# Nanobody variants against a bacterial LuxR-type HTH domain

The surface that the nanobody covered on this bacterial HTH luxR-type domain-containing protein combined helices, bearing both hydrophobic and charged side chains, with neighbouring loops and the N-terminal segment. All structures and effects on binding came from evaluating computer models of the complex, and none was measured.

Target sequence: MSIQTSQNFELGFAQTYPNFTKNLVDTCDELSFQEIKICMCIKLSYSNVQIEKQLNISASTLSNMRSSIRKKMGLSRSQNLTTTILKI

Starting nanobody (VHH): DVQLVESGGGLVQPGGSLRLSCAYSGSSSYILRMDWYRQAPGKERELVAGISRSSRTGADSTNYADSVKGRFTISRDSAKNTVYLQMNSLKPEDTAVYYCNALAFVNRLIGSYWGQGTQVTVSS

The predicted pose of the binder on its target:
């Protein structure tokens, strides 16, 4: 059964940043769908609390997923995830 | 929407092999990545293998769970709109329903699409 998980959030995002997701996946092809959605929220300058509400996840889940994204993207301890995402 | 159909599952003895297929179709879609997941009874779905095409090199990029590295191989045939999972040296621990997943654009919307699954049973 195919399930479409893209709704009003993804539509609004794609209208504003039509190339972001393709560029993100080109940069890092190991991101999960949830991790991609976190990156989209970061691109929109959402706070951590806003990301938690948007994705219905806990603060600890978000912290773990941000750490996973950093690892998958190969970011050093000194590199800022938000700054990196904004360049995409 | 993207439609995914898995096939190739079955009963096999330990040490045996199976090849799973995932045929995909759908209008106005652009596939970013195809993944195989599996779910054993009472456990959560876990990523097994994924394949995407690097825009930098044009070559396929693959990744695997540690538990299957060296035994499973993911590949695709774009002409047939099909992704394969070759599973060798099967173990009872590989018993699960295997699901195909596509990460795709449909009308500029990113989405995650799942097939119905195919049962793999490894039993002596």
């Amino acid at each position: 059964m195919s399930i479409q998980t893209s709704q009003n959030f993804e539509l609004g995002f794609a209208q504003t940043y039509p190339n972001f997701t393709k560029n993100l996946v080109d940069t890092c092809d190991e991101l999960s769908f949830q991790e991609i959605k976190i990156c989209m929220c970061i691109k929109l300058s959402y706070s951590n609390v806003q990301i938690e509400k948007q994705l219905n996840i806990s603060a600890s889940t978000l912290s773990n997923m941000r750490s996973s994204i950093r690892k998958k993207m190969g970011l050093s301890r000194s590199q800022n995830l938000t700054t990196t995402i904004l360049k995409i | 929407d993207v439609q995914l159909v898995e096939s190739g599952g079955g009963l096999v003895q330990p040490g045996g092999s199976l090849r799973l297929s995932c045929a995909y179709s759908g209008s106005s879609s652009y596939i970013l990545r195809m993944d195989w997941y599996r779910q054993a009874p009472g456990k959560e779905r876990e990523l097994v293998a994924g394949i995407s095409r690097s825009s930098r090199t044009g070559a396929d990029s693959t990744n695997y769970a540690d538990s299957v590295k060296g035994r499973f191989t993911i590949s695709r045939d774009s002409a047939k709109n099909t992704v394969y999972l070759q599973m060798n040296s099967l173990k009872p621990e590989d018993t699960a329903v295997y699901y195909c997943n596509a990460l795709a654009f449909v009308n500029r919307l990113i989405g995650s699409y799942w097939g119905q699954g195919t049962q793999v049973t490894v039993s002596s």

Residues are numbered sequentially along each chain, not by an antibody numbering scheme. Each variant was made from the best design so far and compared with it. The starting nanobody could not be placed on the target with confidence.

Variant 1. Ser112Asn, in CDR3, was predicted to be neutral. It exchanged a small hydroxyl for a longer amide, but neither version had a reliable position on the target, so no contacts could be compared. The starting design was retained.

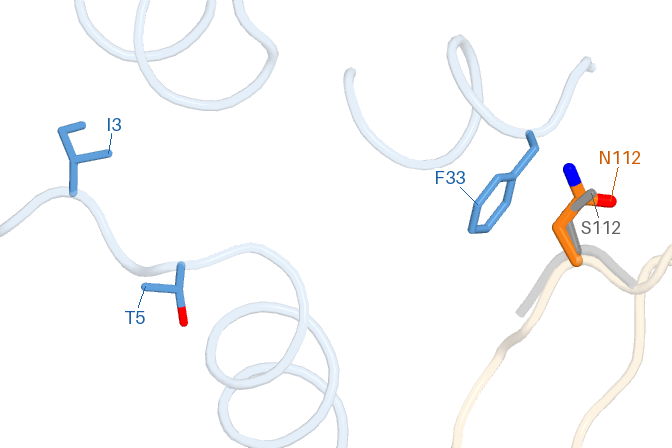
Ser112Asn near target Ile3, Thr5 and Phe33, with the old side chain gray, the new one orange and target residues blue. Only one of the repeated predictions is pictured each time, with dashes for its possible hydrogen bonds; the text follows the consensus of the predictions, so the two can differ.

Variant 2. Ser55Ile in CDR2 and Tyr113Met in CDR3 together gave what was expected to be a weaker binder. One added a branched hydrophobic group and the other removed an aromatic ring. With the binding mode still uncertain, neither could be singled out, and both were dropped.

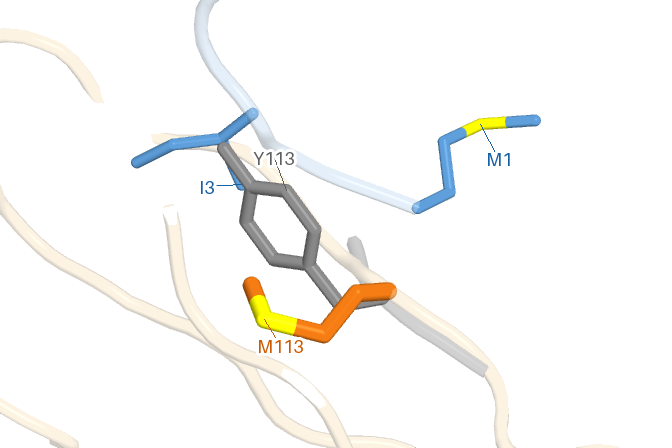
Tyr113Met near target Met1 and Ile3, with the old binder laid onto the new pose.

Variant 3. Tyr30Glu and Arg33Asp in CDR1, with Gly111Glu in CDR3, were predicted to be deleterious. The nanobody became considerably more negative, which may have suited the acidic parts of the target poorly, though there was no dependable model to support that inference. The set was discarded.

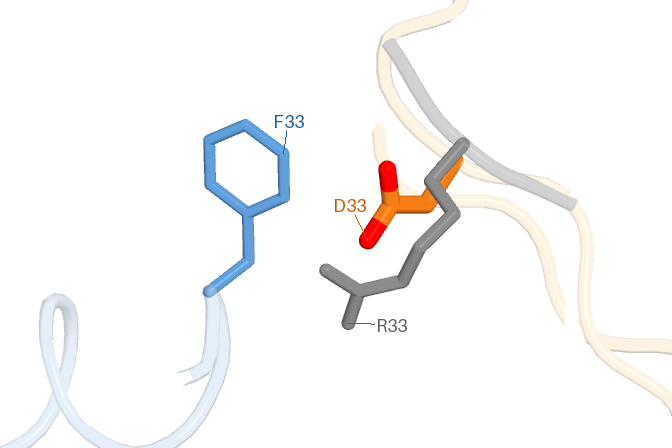
Arg33Asp and target Phe33, with the old binder laid onto the new pose.

Variant 4. With Ile110His, Ser112His and Tyr113Leu, all in CDR3, the nanobody was expected to be a weaker binder. Polar rings replaced an aliphatic side chain and a serine, and the tyrosine ring was lost. The placement remained too uncertain to explain the result, and none was kept.

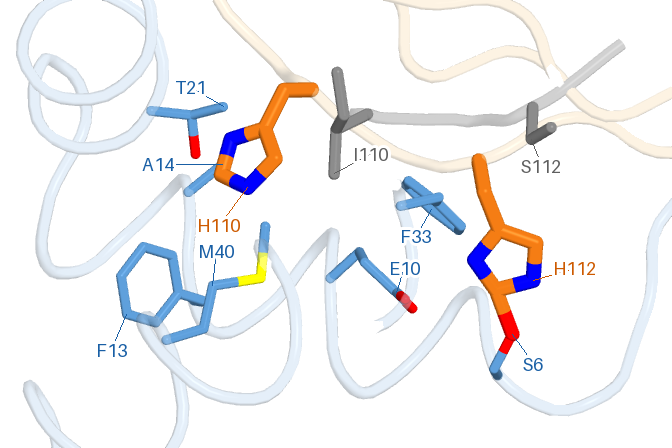
Ile110His and Ser112His among target residues including Glu10, Thr21, Phe33 and Met40.

Variant 5. Ser55Leu was predicted to be neutral. A larger, aliphatic side chain at this CDR2 position did not settle the nanobody onto the target, and the serine stayed.

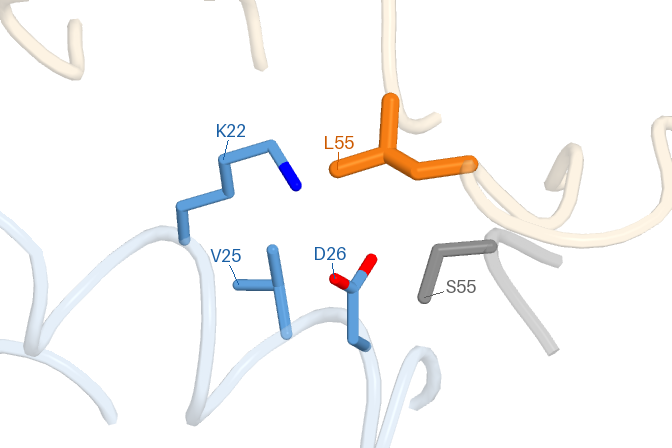
Ser55Leu near target Lys22, Val25 and Asp26.

Variant 6. The pairing of Ser55His in CDR2 with Gly111Lys in CDR3 was predicted to be deleterious. It introduced an imidazole and replaced a flexible glycine with a long, positive side chain. No trustworthy contacts were available to account for the decline, and the pair was set aside.

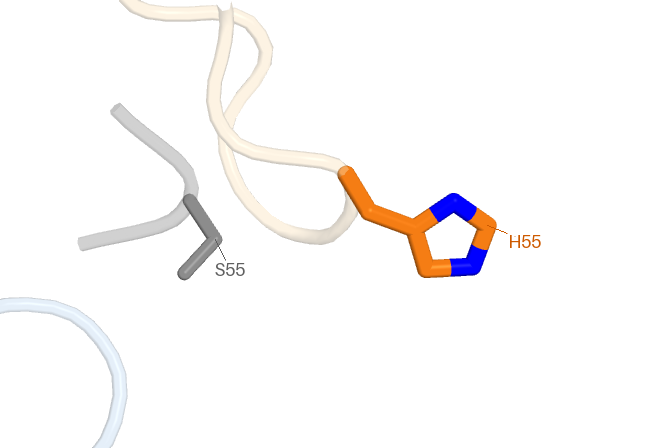
Ser55His, with the old binder laid onto the new pose and no target residue close enough to be drawn.

Variant 7. For Ser55Asn, the predicted effect was neutral. The position stayed polar and the binding mode stayed unresolved, leaving the starting sequence as the best design so far.

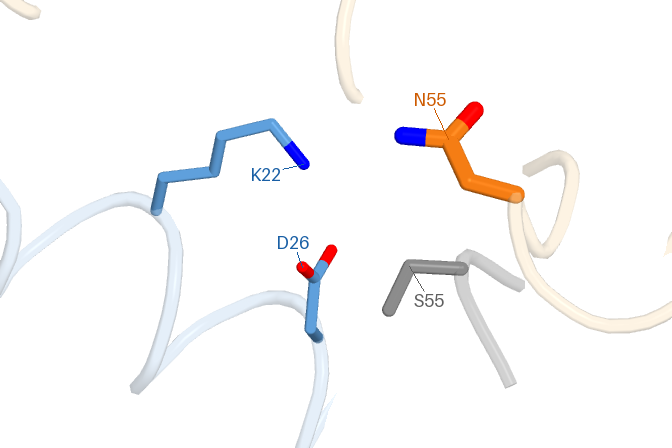
Ser55Asn near target Lys22 and Asp26.

Variant 8. Ser55Tyr was expected to give a stronger binder. The nanobody now had a well-defined position, in which Tyr55 rested against the target's Lys22 and made a backbone hydrogen bond to its Asp26. A flat ring can lie along the hydrocarbon stem of a lysine, which may explain why tyrosine helped where leucine and asparagine had not. This became the best design so far.

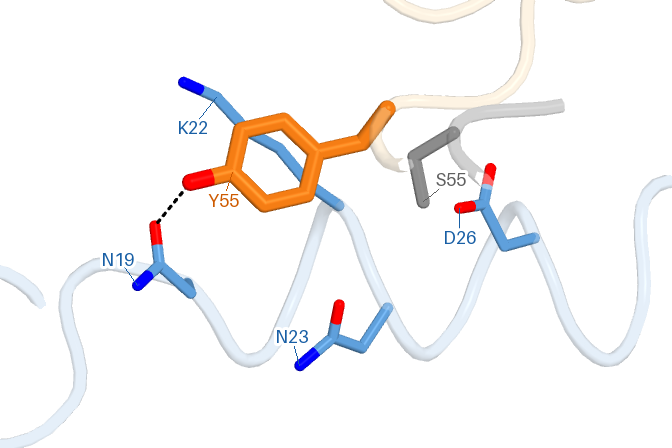
Ser55Tyr near target Asn19, Lys22, Asn23 and Asp26, with the old binder laid onto the new pose.

Variant 9. Gly111Leu, in CDR3, was predicted to be deleterious. The glycine had only grazed the target's Phe33, and with leucine the complex could no longer be modelled reliably. The loop may have needed glycine's small size or backbone freedom, a reading consistent with the earlier variants carrying glutamate or lysine here. Gly111 was retained.

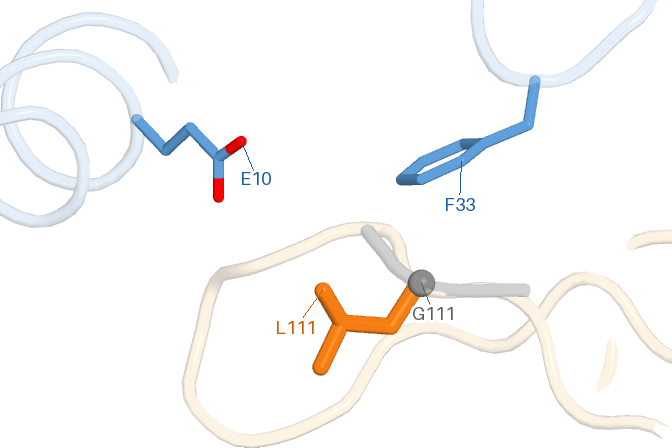
Gly111Leu near target Glu10 and Phe33, with the variant laid onto the earlier design's pose.

Variant 10. Leu103Ile, in CDR3, was expected to make a much weaker binder. The leucine had sat against the target's hydrophobic Phe33 and Ile36, whereas the isoleucine variant had no dependable placement. Isoleucine is the same size but branches nearer the backbone, so shape probably mattered in this version of the interface. The substitution was rejected.

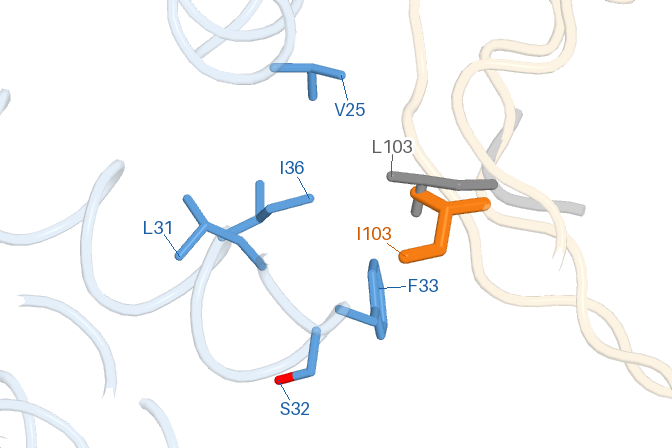
Leu103Ile near target Val25, Leu31, Ser32, Phe33 and Ile36.

Variant 11. Leu103Ile combined with Asn107Ser, also in CDR3, was predicted to be strongly deleterious. Asn107 had made no consistent contact with the target, and shortening it did not restore a defined binding mode. The isoleucine alone had been enough for a large decline, so little could be learned about the serine. Neither was kept.

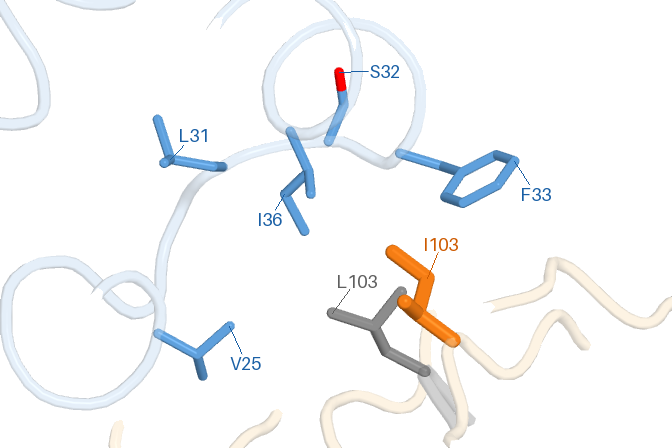
Leu103Ile in the double variant, near target Val25, Leu31, Ser32, Phe33 and Ile36.

Variant 12. Leu32Phe and Met34Ile, both in CDR1, were together predicted to be beneficial. Leu32 had leaned on the target's Lys22, while the phenylalanine reached its Val25 and Ile36, hydrophobic partners well suited to a ring. Position 34 had no lasting target contact before or after. The nanobody's Arg33 gained packing with target Glu30, and its Ser52 met target Asp29 and hydrogen-bonded to that residue's backbone, although its Tyr30 left Lys22. Both substitutions were carried forward, their separate shares unknown.

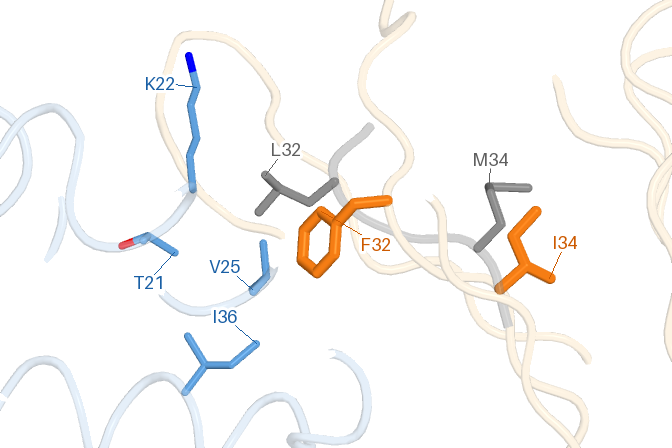
Leu32Phe and Met34Ile, with target Thr21, Lys22, Val25 and Ile36.

Variant 13. Ser112Asn, tried on this new background, was expected to yield a stronger binder. Serine and asparagine both lay against the target's Phe33. Elsewhere, the nanobody's Ile110 gained contact with target Thr21, and its Arg56 lost a salt bridge to target Asp26. These shifts did not clearly explain the gain, but a substitution that had been neutral may have become useful once the loop had a settled position. Asn112 was kept.

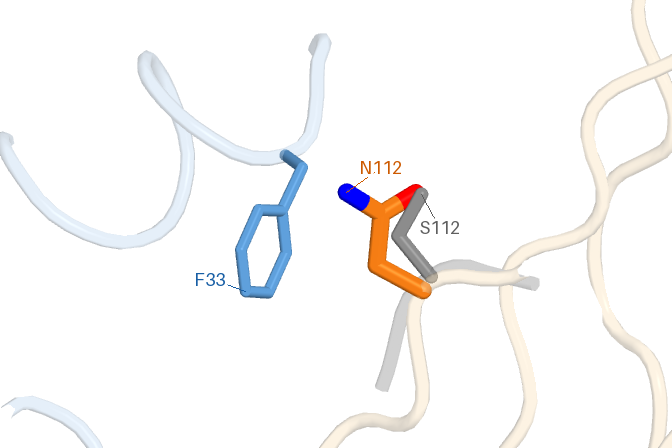
Ser112Asn beside target Phe33.

Variant 14. Phe32Val in CDR1 with Leu109Trp in CDR3 was predicted to be strongly deleterious. Valine still reached the target's Val25 but no longer its Ile36. Leu109 had fitted against target Gln7, Glu10 and Leu11, whereas tryptophan lay on Leu11 and Ala14. The nanobody's Ile110 lost its backbone hydrogen bond to target Glu10, and its Asn63 left target Glu30. New contacts from nanobody Ser52 to Asp29 and Leu103 to Ile36 evidently did not compensate. The bulky indole may have displaced CDR3, but it was not tested alone, and both substitutions were dropped.

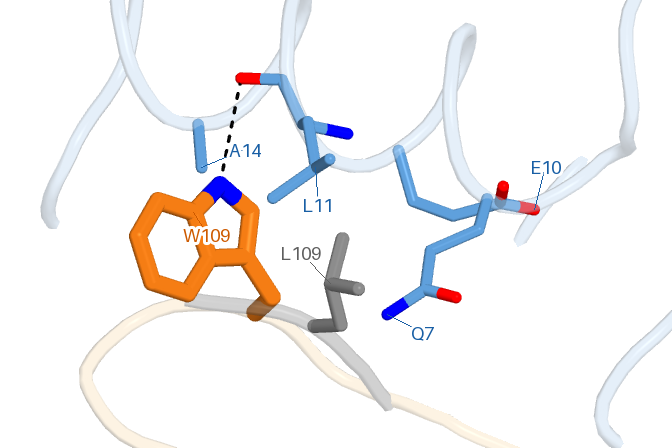
Leu109Trp near target Gln7, Glu10, Leu11 and Ala14.

Variant 15. Tyr55Ser in CDR2, with Arg108Ser and Ile110Val in CDR3, was expected to produce a stronger binder. Ser108 kept the arginine's contact with the target's Ala14 and added packing and a hydrogen bond to the backbone at its Pro18, which a short hydroxyl side chain can approach closely. Val110 held target Thr21 and Phe33 but gave up Ile36, Met40 and the backbone bond to Glu10. Position 55 lost its packing and hydrogen bond with target Lys22 and now only brushed Asp26.

The nanobody's Ser52 moved its hydrogen bond from the backbone to the side chain of target Asp29, while its Ser61 lost a bond to Asp29 and its Leu109 left target Gln7. All three substitutions were adopted. None could be credited alone, but the tyrosine was apparently dispensable by this stage.

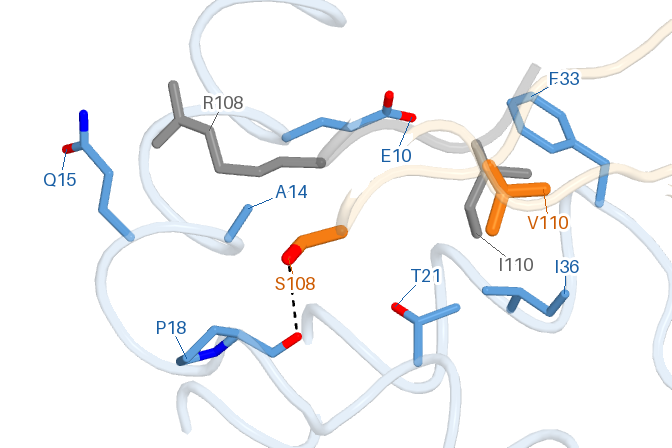
Ile110Val and Arg108Ser among target residues including Ala14, Pro18, Thr21 and Phe33.

Variant 16. Arg33Lys, in CDR1, was predicted to be deleterious. Lysine preserved the positive charge and the packing against the target's Glu30, but lost the hydrogen bond to the backbone of its Asp29. The nanobody's Ser52 picked up a bond to that backbone, apparently without making up the difference. Arginine's longer reach and broad guanidinium group probably suited this loop better, and it stayed.

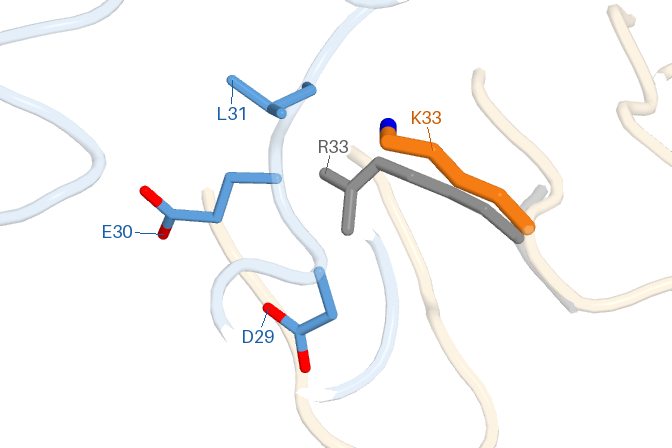
Arg33Lys near target Asp29, Glu30 and Leu31.

Variant 17. Phe32Ser in CDR1, with Leu103Ile and Val106Asn in CDR3, was predicted to be beneficial. The new serine left the target's Ile36 and scarcely reached its Val25. At position 103, leucine had by now touched only target Phe33, whereas isoleucine covered target Ser32, Phe33 and Ile36. Position 106 made no consistent contact in either form. The nanobody gained backbone hydrogen bonds from Ser55 to target Asp26 and from Asn107 to target Lys22, and its Leu109 returned to target Gln7, though its Arg33 stopped packing against target Glu30.

Shrinking nanobody residue 32 may have made room for the isoleucine that had been so costly earlier, but other positions had changed too, and the idea was not tested separately. All three were carried forward.

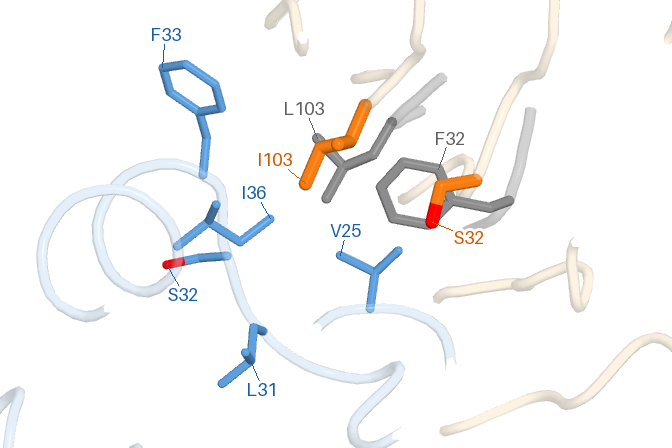
Leu103Ile and Phe32Ser near target Val25, Leu31, Ser32, Phe33 and Ile36.

Variant 18. With Ser55Thr in CDR2 and Val110Thr and Tyr113Ser in CDR3, the nanobody was expected to be a much weaker binder. Previously, Ser55 had hydrogen-bonded to the target's Asp26, Val110 had lain against its Glu10, Thr21 and Phe33, and Tyr113 had rested on its Gln4. The variant could not be positioned with confidence. A hydroxyl in place of a valine methyl, the missing ring or the extra methyl at position 55 could each have contributed, and none was kept.

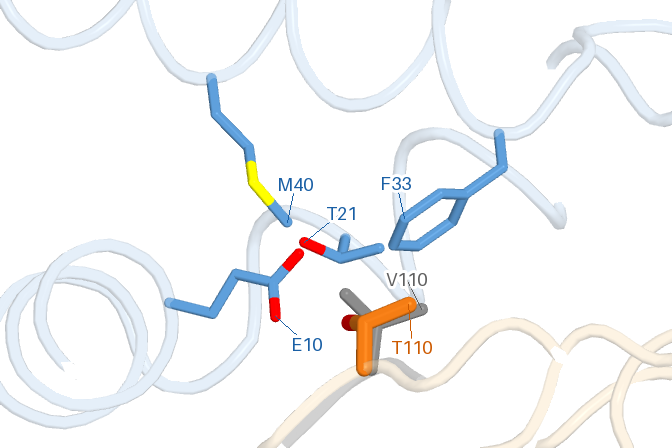
Val110Thr near target Glu10, Thr21, Phe33 and Met40.

The best design overall was variant 17, which had a confidently modelled interface and was expected to be a much stronger binder than the start. It carried Leu32Ser, Met34Ile, Leu103Ile, Val106Asn, Arg108Ser, Ile110Val and Ser112Asn, with position 55 back at serine.

Final sequence: DVQLVESGGGLVQPGGSLRLSCAYSGSSSYISRIDWYRQAPGKERELVAGISRSSRTGADSTNYADSVKGRFTISRDSAKNTVYLQMNSLKPEDTAVYYCNAIAFNNSLVGNYWGQGTQVTVSS

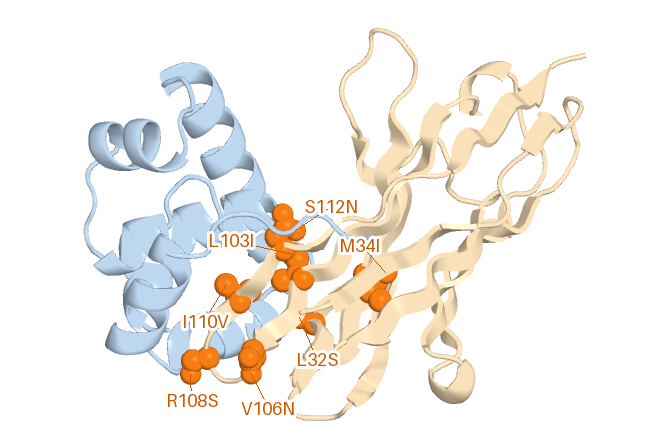
The final complex, with the target pale blue, the binder pale orange and side chains that differ from the start as orange spheres.

The predictions favored a largely hydrophobic CDR3 across the target's helices. Nanobody Ile103 covered target Phe33 and Ile36, Phe105 lay on Thr21, Lys22 and Val25, Leu109 on Gln7, Glu10 and Leu11, and Val110 on Glu10, Thr21 and Phe33. Small polar residues suited the margins, with Ser108 at target Pro18 and Asn112 beside Phe33. The target's acidic Asp26 and Asp29 were matched by hydrogen-bond donors, namely nanobody Ser55, Ser52 and Arg33. Tyr113 and framework residues Asp1, Leu4, Trp114 and Gln116 held the target's N-terminal segment.

The predictions argued against lysine at nanobody position 33 and against replacing Gly111. Tryptophan at 109, polar residues at 110 and the loss of Tyr113 also merited caution, although they appeared only in unfavorable combinations. Positions 55 and 103 depended on their surroundings, and isoleucine at 103 was favored only in a design that also had a small residue at 32.